The target is vibriobactin-specific isochorismatase from Bacilli, possibly a single domain of it: MIWLDKTRYSAFAGTNLAILLKERNIEEVHLVGVCTDICILHTAVDAYNLGISTVIYANAVASFDAAGHDWALRHFEHTLGATVVK

The starting binder is a nanobody (VHH): QVQLQESGGGLVQAGGSLRLSCAASGRTSSIDAMGWFRQAPGKEREFVAAILWREGITYDADSVKGRFAISRDNAKNTVYLQMNSLKPEDTAVYYCAALVLYYSGGEFKSEKYWGQGTQVTVSS

Predicted starting complex, target first:
Amino acid sequence: MIWLDKTRYSAFAGTNLAILLKERNIEEVHLVGVCTDICILHTAVDAYNLGISTVIYANAVASFDAAGHDWALRHFEHTLGATVVK
Amino acid sequence: QVQLQESGGGLVQAGGSLRLSCAASGRTSSIDAMGWFRQAPGKEREFVAAILWREGITYDADSVKGRFAISRDNAKNTVYLQMNSLKPEDTAVYYCAALVLYYSGGEFKSEKYWGQGTQVTVSS
Repeated sequence: MIWLDKTRYSAFAGTNLAILLKERNIEEVHLVGVCTDICILHTAVDAYNLGISTVIYANAVASFDAAGHDWALRHFEHTLGATVVK
Repeated sequence: QVQLQESGGGLVQAGGSLRLSCAASGRTSSIDAMGWFRQAPGKEREFVAAILWREGITYDADSVKGRFAISRDNAKNTVYLQMNSLKPEDTAVYYCAALVLYYSGGEFKSEKYWGQGTQVTVSS
């Protein structure tokens, strides 16, 4: 298990996550946690920009904002090309 | 189960300050995020601010940015909302909320818990 001390919304921002994934030849990440439309969204966008595939588990992400949550799930699938598992 | 208890509301003049507190009890080790919402009479409940419990990362609504600050005391399972430069339009019932994400029965689940609310009234 690897622990990263993130201080920004994205798990990639200000961490060595991208380096760790590259060293391990990881090309797909699976995202769980909160909030769907904040940290999960910003992490998914960074993964997209790095050419890393993402899988989002719809029942493993959550937000205080139901509309933002629903929008983010659609954005993951339709705009980022992520796999959204229900 | 998580129980939330707000305190610190009251009457304050415009330009003044208040600090709200929300103490969590019960299964507090499972809390992933805490936050504040507010609801003025005749309006929908709106998001104010939230904090990711383990990371300490905060975010807030544009309407309160620069004026309100959310913070936490992990040892006391308590979240705070420091409200500065208060305006009459900040008058509302303020609700504490907690978000719990967990894995049970082979499925991921999420639950949202609410406090009973504390009234904040800002007079002009």

The site consists mostly of target loops, spanning Trp3 to Tyr9, Val32 to Ile38 and Asn59 to Phe64, together with the helical Cys39. At the start, binder residues Ala33, Phe37, Ala50, Ala97, Leu99 and Lys112 gather around target Phe64. The binder's CDR2 loop lies along target Lys6 to Tyr9, and all three CDRs reach target Val34. Numbering is sequential along each chain and follows no antibody scheme.

Every structure and outcome here comes from prediction, and none has been measured. Each design is compared with the parent sequence, meaning the best one up to that point.

Problem: What does p.Leu99Val, in the binder's CDR3, do to the design?

Solution: It is expected to hurt, so Leu99 stays. The leucine rests against target Val34, Ala62, Ser63 and Phe64, whereas the valine design cannot be placed on the target with confidence. Valine is one carbon smaller and may leave this space underfilled.

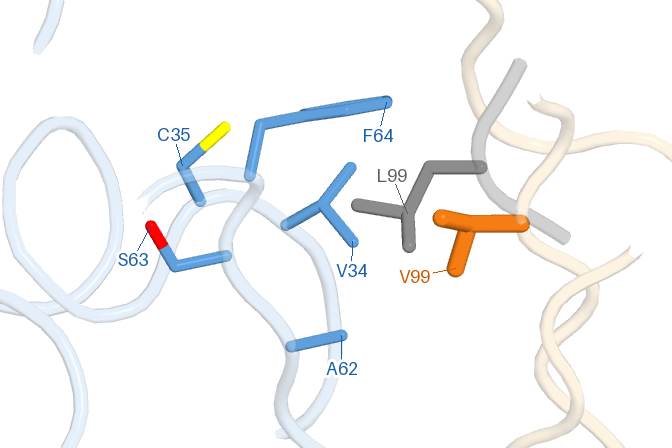
The p.Leu99Val substitution, with the old side chain in gray, the new one in orange, and target Val34, Ala62, Ser63 and Phe64 in blue. Dashes in these pictures mark polar contacts in a single prediction; the text follows the consensus of the predictions, so the two can differ.

Problem: How does p.Ile57Leu, in CDR2, compare with the parent sequence?

Solution: The two are about level in silico, and Ile57 is kept. Isoleucine touches target Lys6, Thr7, Arg8 and Tyr9, and leucine retains all but Lys6. An equally large nonpolar side chain seems to serve about as well.

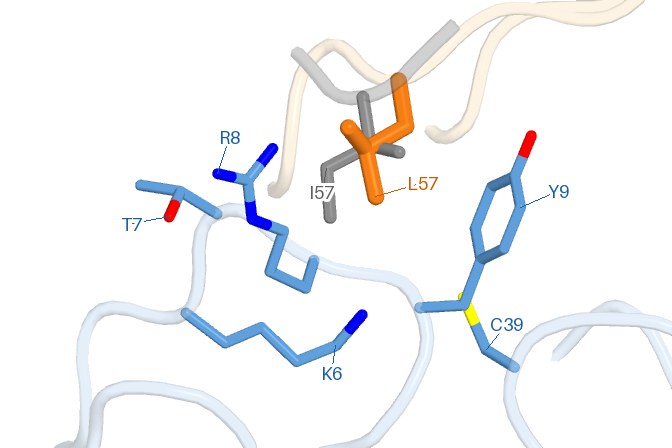
Binder p.Ile57Leu beside target Lys6, Thr7, Arg8 and Tyr9.

Problem: What if the same position takes an amide, through p.Ile57Gln?

Solution: This is computed to be unfavorable and is dropped. No reliable arrangement emerges to replace the packing of isoleucine along target Lys6 to Tyr9. Although that stretch carries polar groups, it also offers an aromatic ring and side-chain carbons, which may suit a nonpolar partner better.

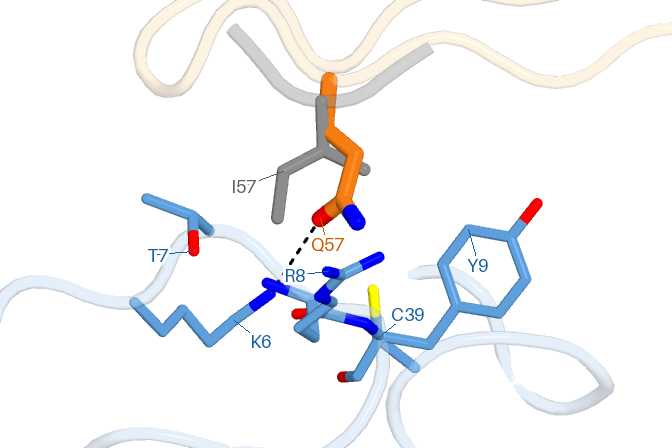
Target Lys6 to Tyr9 around p.Ile57Gln.

Problem: How does p.Lys112Ser, late in CDR3, fare?

Solution: The design underperforms in silico, so Lys112 remains. Lysine lies against target Phe64 and hydrogen-bonds to its backbone. Serine is probably too short to do the same, though its complex is too uncertain to show this.

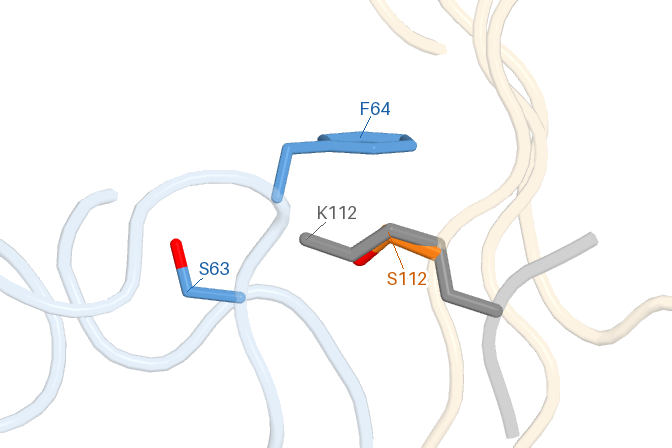
Binder p.Lys112Ser with target Ser63 and Phe64.

Problem: What follows from p.Met34Leu in the binder's CDR1?

Solution: The computed effect is roughly neutral, and the parent sequence stands. Methionine and leucine both merely graze target Phe64, so the exchange probably alters little that the target meets.

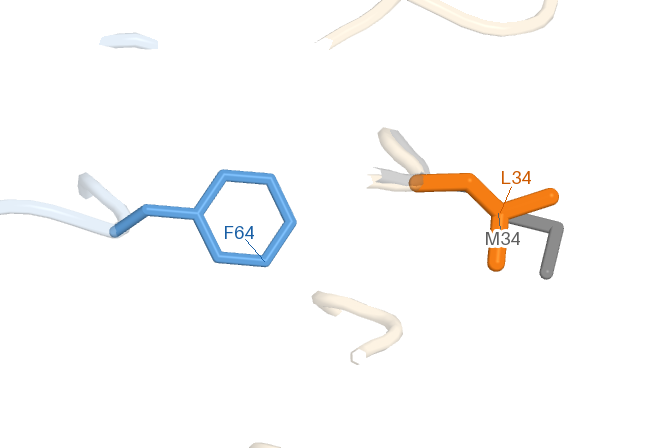
Binder p.Met34Leu near target Phe64.

Problem: What happens when p.Ile57Trp puts an aromatic side chain in CDR2?

Solution: The substitution is expected to hurt and is set aside. Isoleucine fits along target Lys6 to Tyr9, but tryptophan leaves the binding geometry unresolved. Its broad, rigid rings may be too bulky here, suggesting that hydrophobicity alone is insufficient.

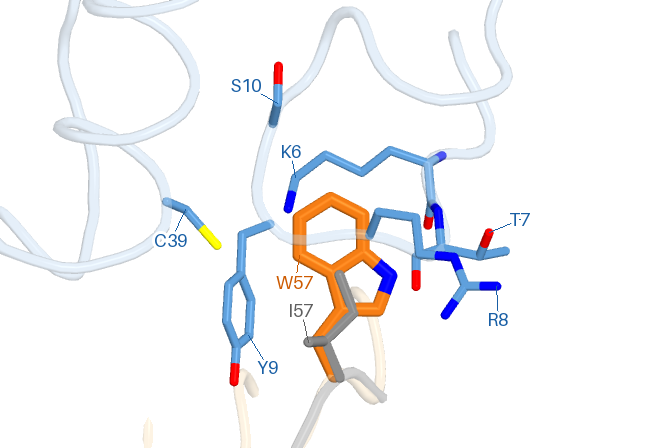
The p.Ile57Trp variant laid onto the parent's pose, with target Lys6 to Ser10 and Cys39.

Problem: Does moving a side-chain branch in CDR3, with p.Leu99Ile, make a difference?

Solution: There is no appreciable change in silico, and Leu99 is retained. Isoleucine still meets target Ala62, Ser63 and Phe64 but loses Val34, while binder Ile57 loses target Arg8. Keeping leucine's nonpolar volume, which valine does not, may be enough to tolerate these losses.

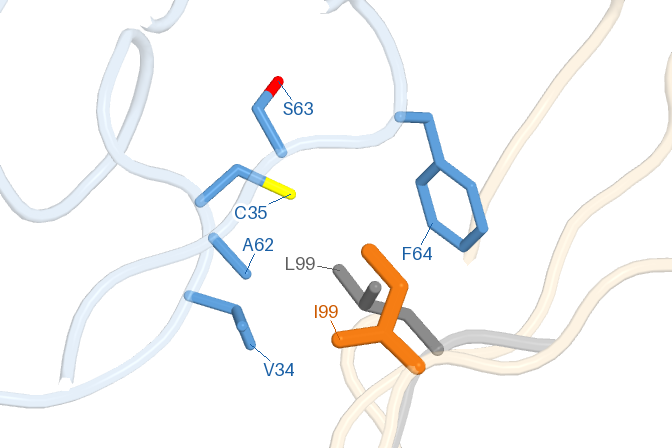
Target Val34, Ala62, Ser63 and Phe64 around p.Leu99Ile.

Problem: What is the effect of p.Phe108Leu in CDR3?

Solution: It is computed to be unfavorable, so Phe108 stays. The ring leans on target Ala60, and with leucine the nanobody has no dependable placement. The flat aromatic surface may matter for that contact or for the shape of CDR3.

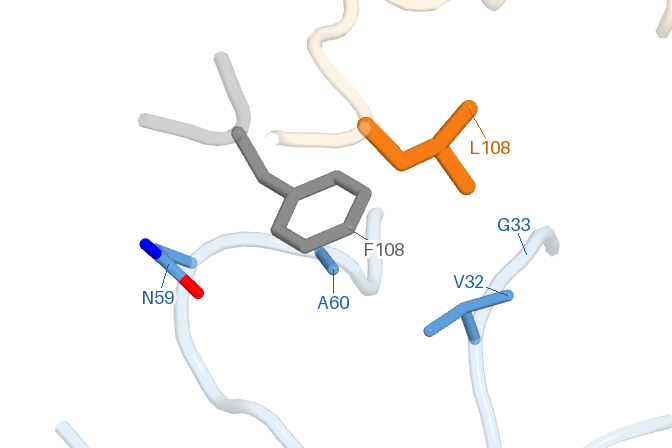
Binder p.Phe108Leu with target Val32, Gly33, Asn59 and Ala60.

Problem: How does the design respond to a charge in CDR3, from p.Leu101Arg?

Solution: It underperforms the parent sequence in silico and is discarded. Leucine contacts target Gly33, Val34 and Ala60, while arginine yields no trustworthy complex. A long, charged side chain is plausibly a poor match for these small, uncharged residues.

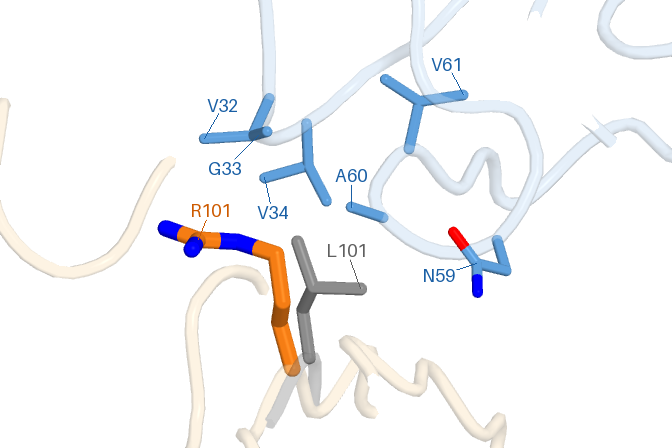
Binder p.Leu101Arg beside target Gly33, Val34 and Ala60.

Problem: And how does it respond to p.Leu101Val at the same position?

Solution: This design outperforms the parent sequence in silico by a wide margin and takes its place. Valine keeps the contact with target Gly33 and gives up Val34 and Ala60. Elsewhere, binder Phe47 gains target Phe64, binder Leu52 trades target Cys39 for Tyr9, and binder Phe108 leaves target Ala60. Binder Ser110 also forms a backbone-to-backbone hydrogen bond with target Asn59. Since valine itself touches less, the benefit may come from a compact side chain letting the surrounding interface settle differently.

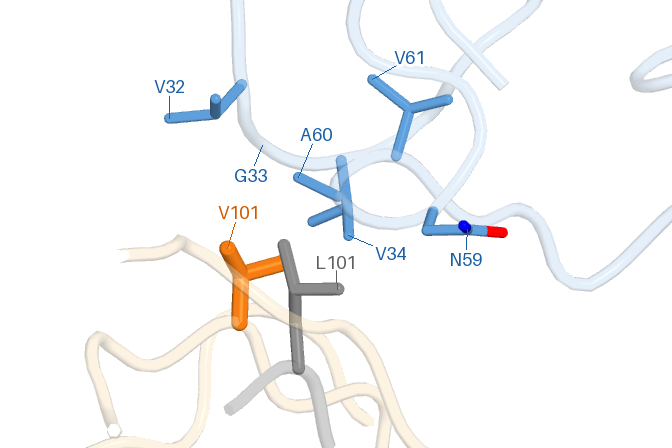
Binder p.Leu101Val beside target Gly33, Val34, Asn59 and Ala60.

Problem: With Val101 carried forward, what does p.Ile57Val do in CDR2?

Solution: It is expected to hurt greatly, and Ile57 stays. In this parent sequence, isoleucine touches target Thr7, Arg8 and Tyr9, whereas valine reaches only Tyr9. The extra carbon appears necessary to span the loop.

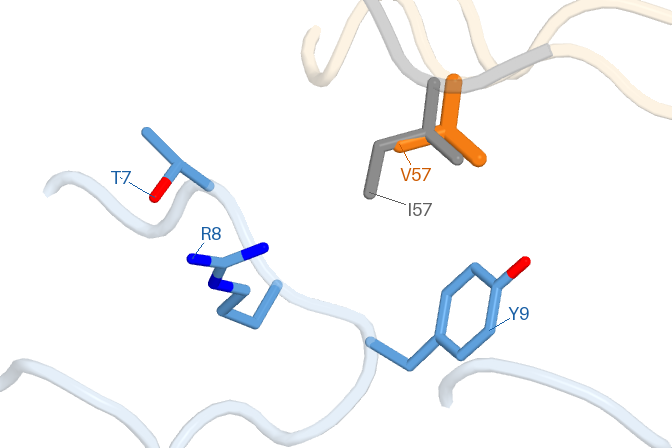
Target Thr7, Arg8 and Tyr9 alongside p.Ile57Val.

Problem: What comes of adding a side chain in CDR1 with p.Gly35Met?

Solution: The design underperforms badly in silico, so Gly35 is kept. Glycine only brushes target Phe64, and the methionine design has no convincing position on the target. The added bulk may intrude on the room for the target's ring or disturb the nanobody's own packing.

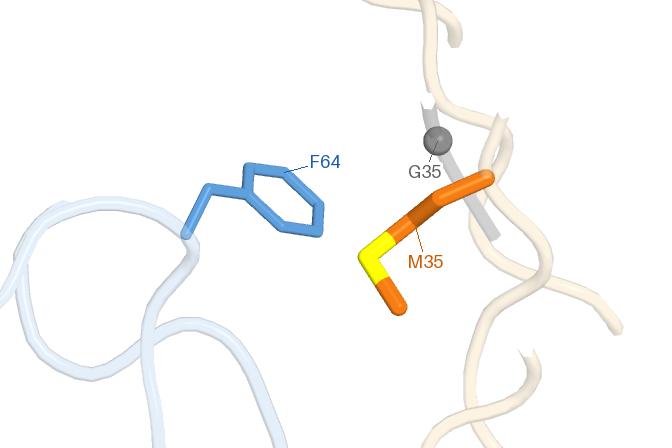
Binder p.Gly35Met near target Phe64.

Problem: What about p.Ile57Thr, back in CDR2?

Solution: The computed result is strongly unfavorable, leaving the parent sequence unchanged. Packing against target Thr7, Arg8 and Tyr9 gives way to an uncertain complex. Threonine is as short as valine and also polar, so it probably lacks both reach and suitable chemistry.

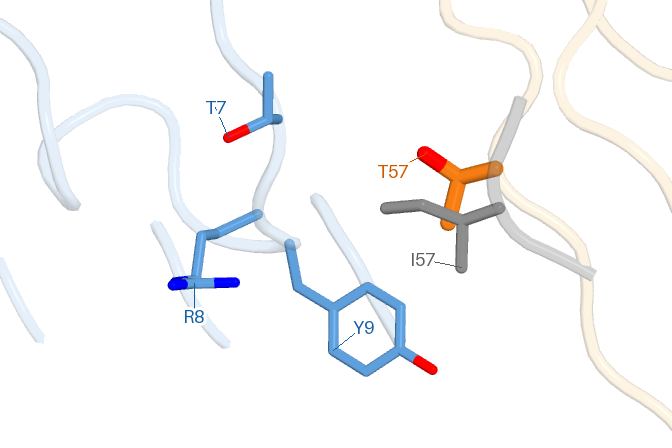
Binder p.Ile57Thr beside target Thr7, Arg8 and Tyr9.

Problem: How does p.Val101Pro in CDR3 turn out?

Solution: It is expected to hurt severely, and Val101 remains. Valine sits against target Gly33, but where the proline design would sit is unclear. Proline is also compact and nonpolar, yet it restricts the backbone and removes an amide hydrogen, which may distort the loop.

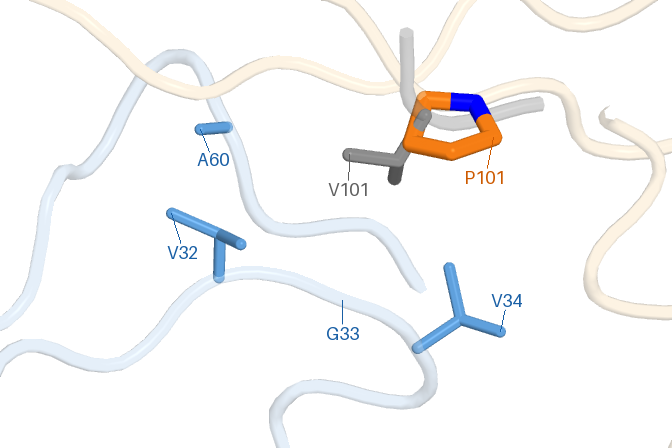
The p.Val101Pro variant laid onto the parent's pose, with target Val32, Gly33, Val34 and Ala60.

Problem: What does p.Asp32Ser do in the binder's CDR1?

Solution: The substitution is expected to help, and this design becomes the parent sequence. Aspartate and serine both rest on target Val34, so the contacts alone do not explain the gain. A small, neutral side chain may be easier to bury beside a nonpolar valine than a carboxylate, which holds water tightly.

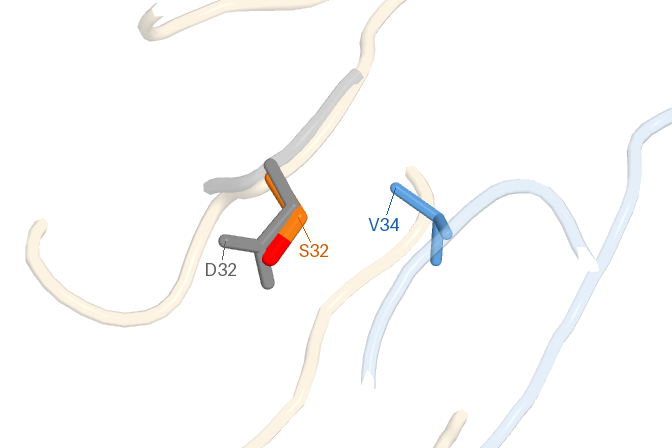
Binder p.Asp32Ser next to target Val34.

Problem: With Ser32 and Val101 in the binder, how does p.Phe108Lys fare?

Solution: It is computed to be highly unfavorable, so Phe108 stays. The ring now lies against target Val32, and lysine gives no reliable complex. A flexible, charged chain is probably a poor substitute on this nonpolar surface.

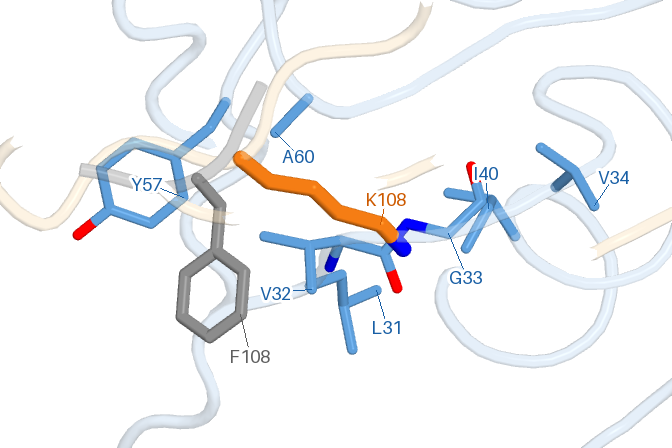
The p.Phe108Lys variant laid onto the parent's pose, with target Leu31 to Val34, Ile40, Tyr57 and Ala60.

Problem: What if that CDR3 position takes a different ring, through p.Phe108His?

Solution: The design underperforms in silico and is not kept, although the loss is smaller than with lysine. Histidine preserves the contact with target Val32. Its ring may supply a suitable shape while being too small or too polar to equal phenylalanine.

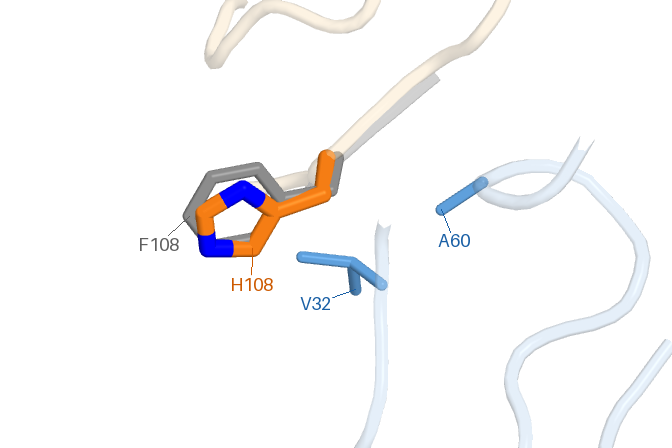
Target Val32 and Ala60 alongside p.Phe108His.

Problem: What is the effect of p.Leu99Asn in CDR3?

Solution: A large loss is computed, and Leu99 is retained. Leucine still spans target Val34, Ala62, Ser63 and Phe64, while the asparagine design cannot be positioned with any certainty. Asparagine resembles leucine in outline, which suggests that its polar amide is the difficulty in this largely nonpolar space.

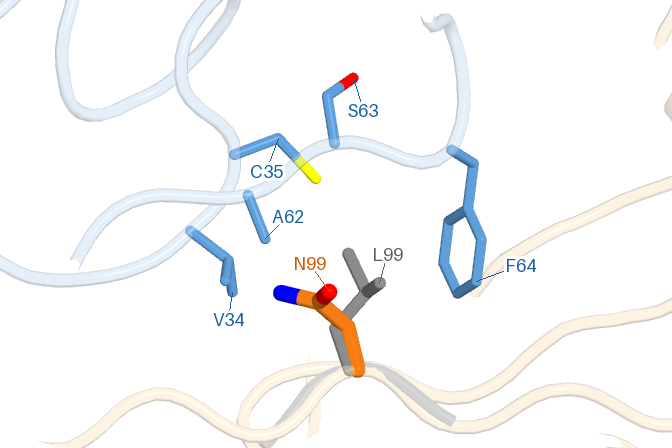
The p.Leu99Asn variant laid onto the parent's pose, with target Val34, Ala62, Ser63 and Phe64.

Problem: How does p.Val101Thr, also in CDR3, compare with the parent sequence?

Solution: It falls far behind in silico, so Val101 stays. Valine touches target Gly33, and threonine leaves the complex in doubt. The two are nearly the same shape, with a hydroxyl replacing a methyl, so the position appears to need nonpolar character as well as compactness.

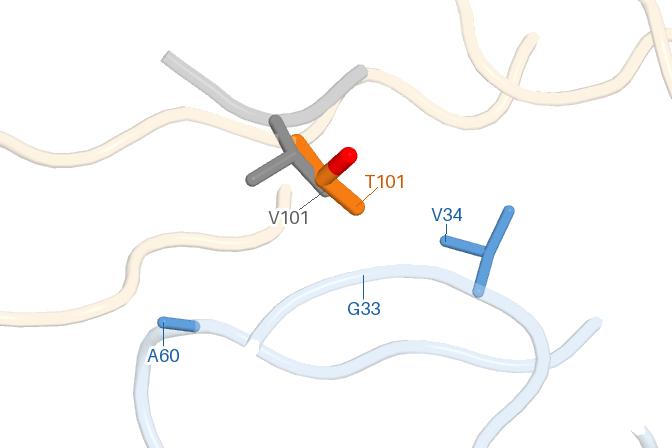
The p.Val101Thr variant laid onto the parent's pose, with target Gly33, Val34 and Ala60.

The best design overall carries p.Leu101Val and p.Asp32Ser: QVQLQESGGGLVQAGGSLRLSCAASGRTSSISAMGWFRQAPGKEREFVAAILWREGITYDADSVKGRFAISRDNAKNTVYLQMNSLKPEDTAVYYCAALVVYYSGGEFKSEKYWGQGTQVTVSS

It far outperforms the starting nanobody in silico, and its interface is predicted with moderate confidence.

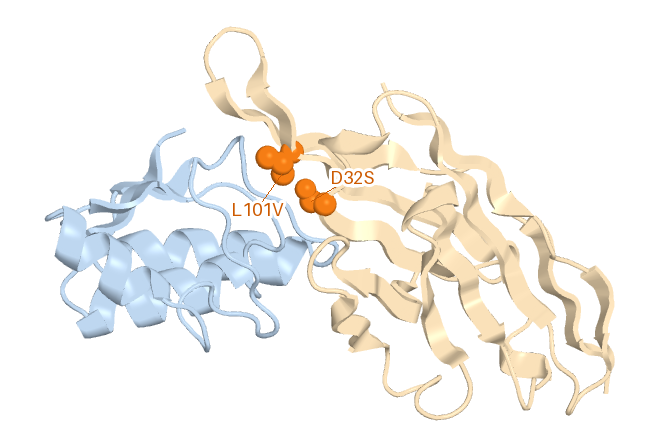
The final complex, with the target in pale blue, the binder in pale orange, and the side chains from p.Asp32Ser and p.Leu101Val as orange spheres.

Against this target, the predictions favor a nonpolar pocket for target Phe64, lined by binder Ala33, Phe37, Phe47, Ala50, Ala97 and Leu99. In CDR3 they favor leucine or isoleucine at 99, compact valine at 101 facing target Gly33, and phenylalanine at 108 facing target Val32. Binder position 57 does best with isoleucine or leucine along target Arg8 and Tyr9, and binder position 32 with serine rather than aspartate beside target Val34.

Polar contacts complete the modelled interface, though their contributions are untested. Binder Arg54 and Glu55 form salt bridges with target Asp5 and Lys6, respectively, and binder Ser110 hydrogen-bonds to the backbone of target Asn59 and Val61.

In the binder, the predictions disfavor polar or charged side chains at 57, 99, 101 and 108, shortening to valine at 57 or 99, and the bulk of tryptophan at 57 or methionine at 35. They also weigh against proline at 101 and, in the starting nanobody, leucine at 108 and serine at 112. Overall, they favor nonpolar side chains closely matched in size to the space each one fills.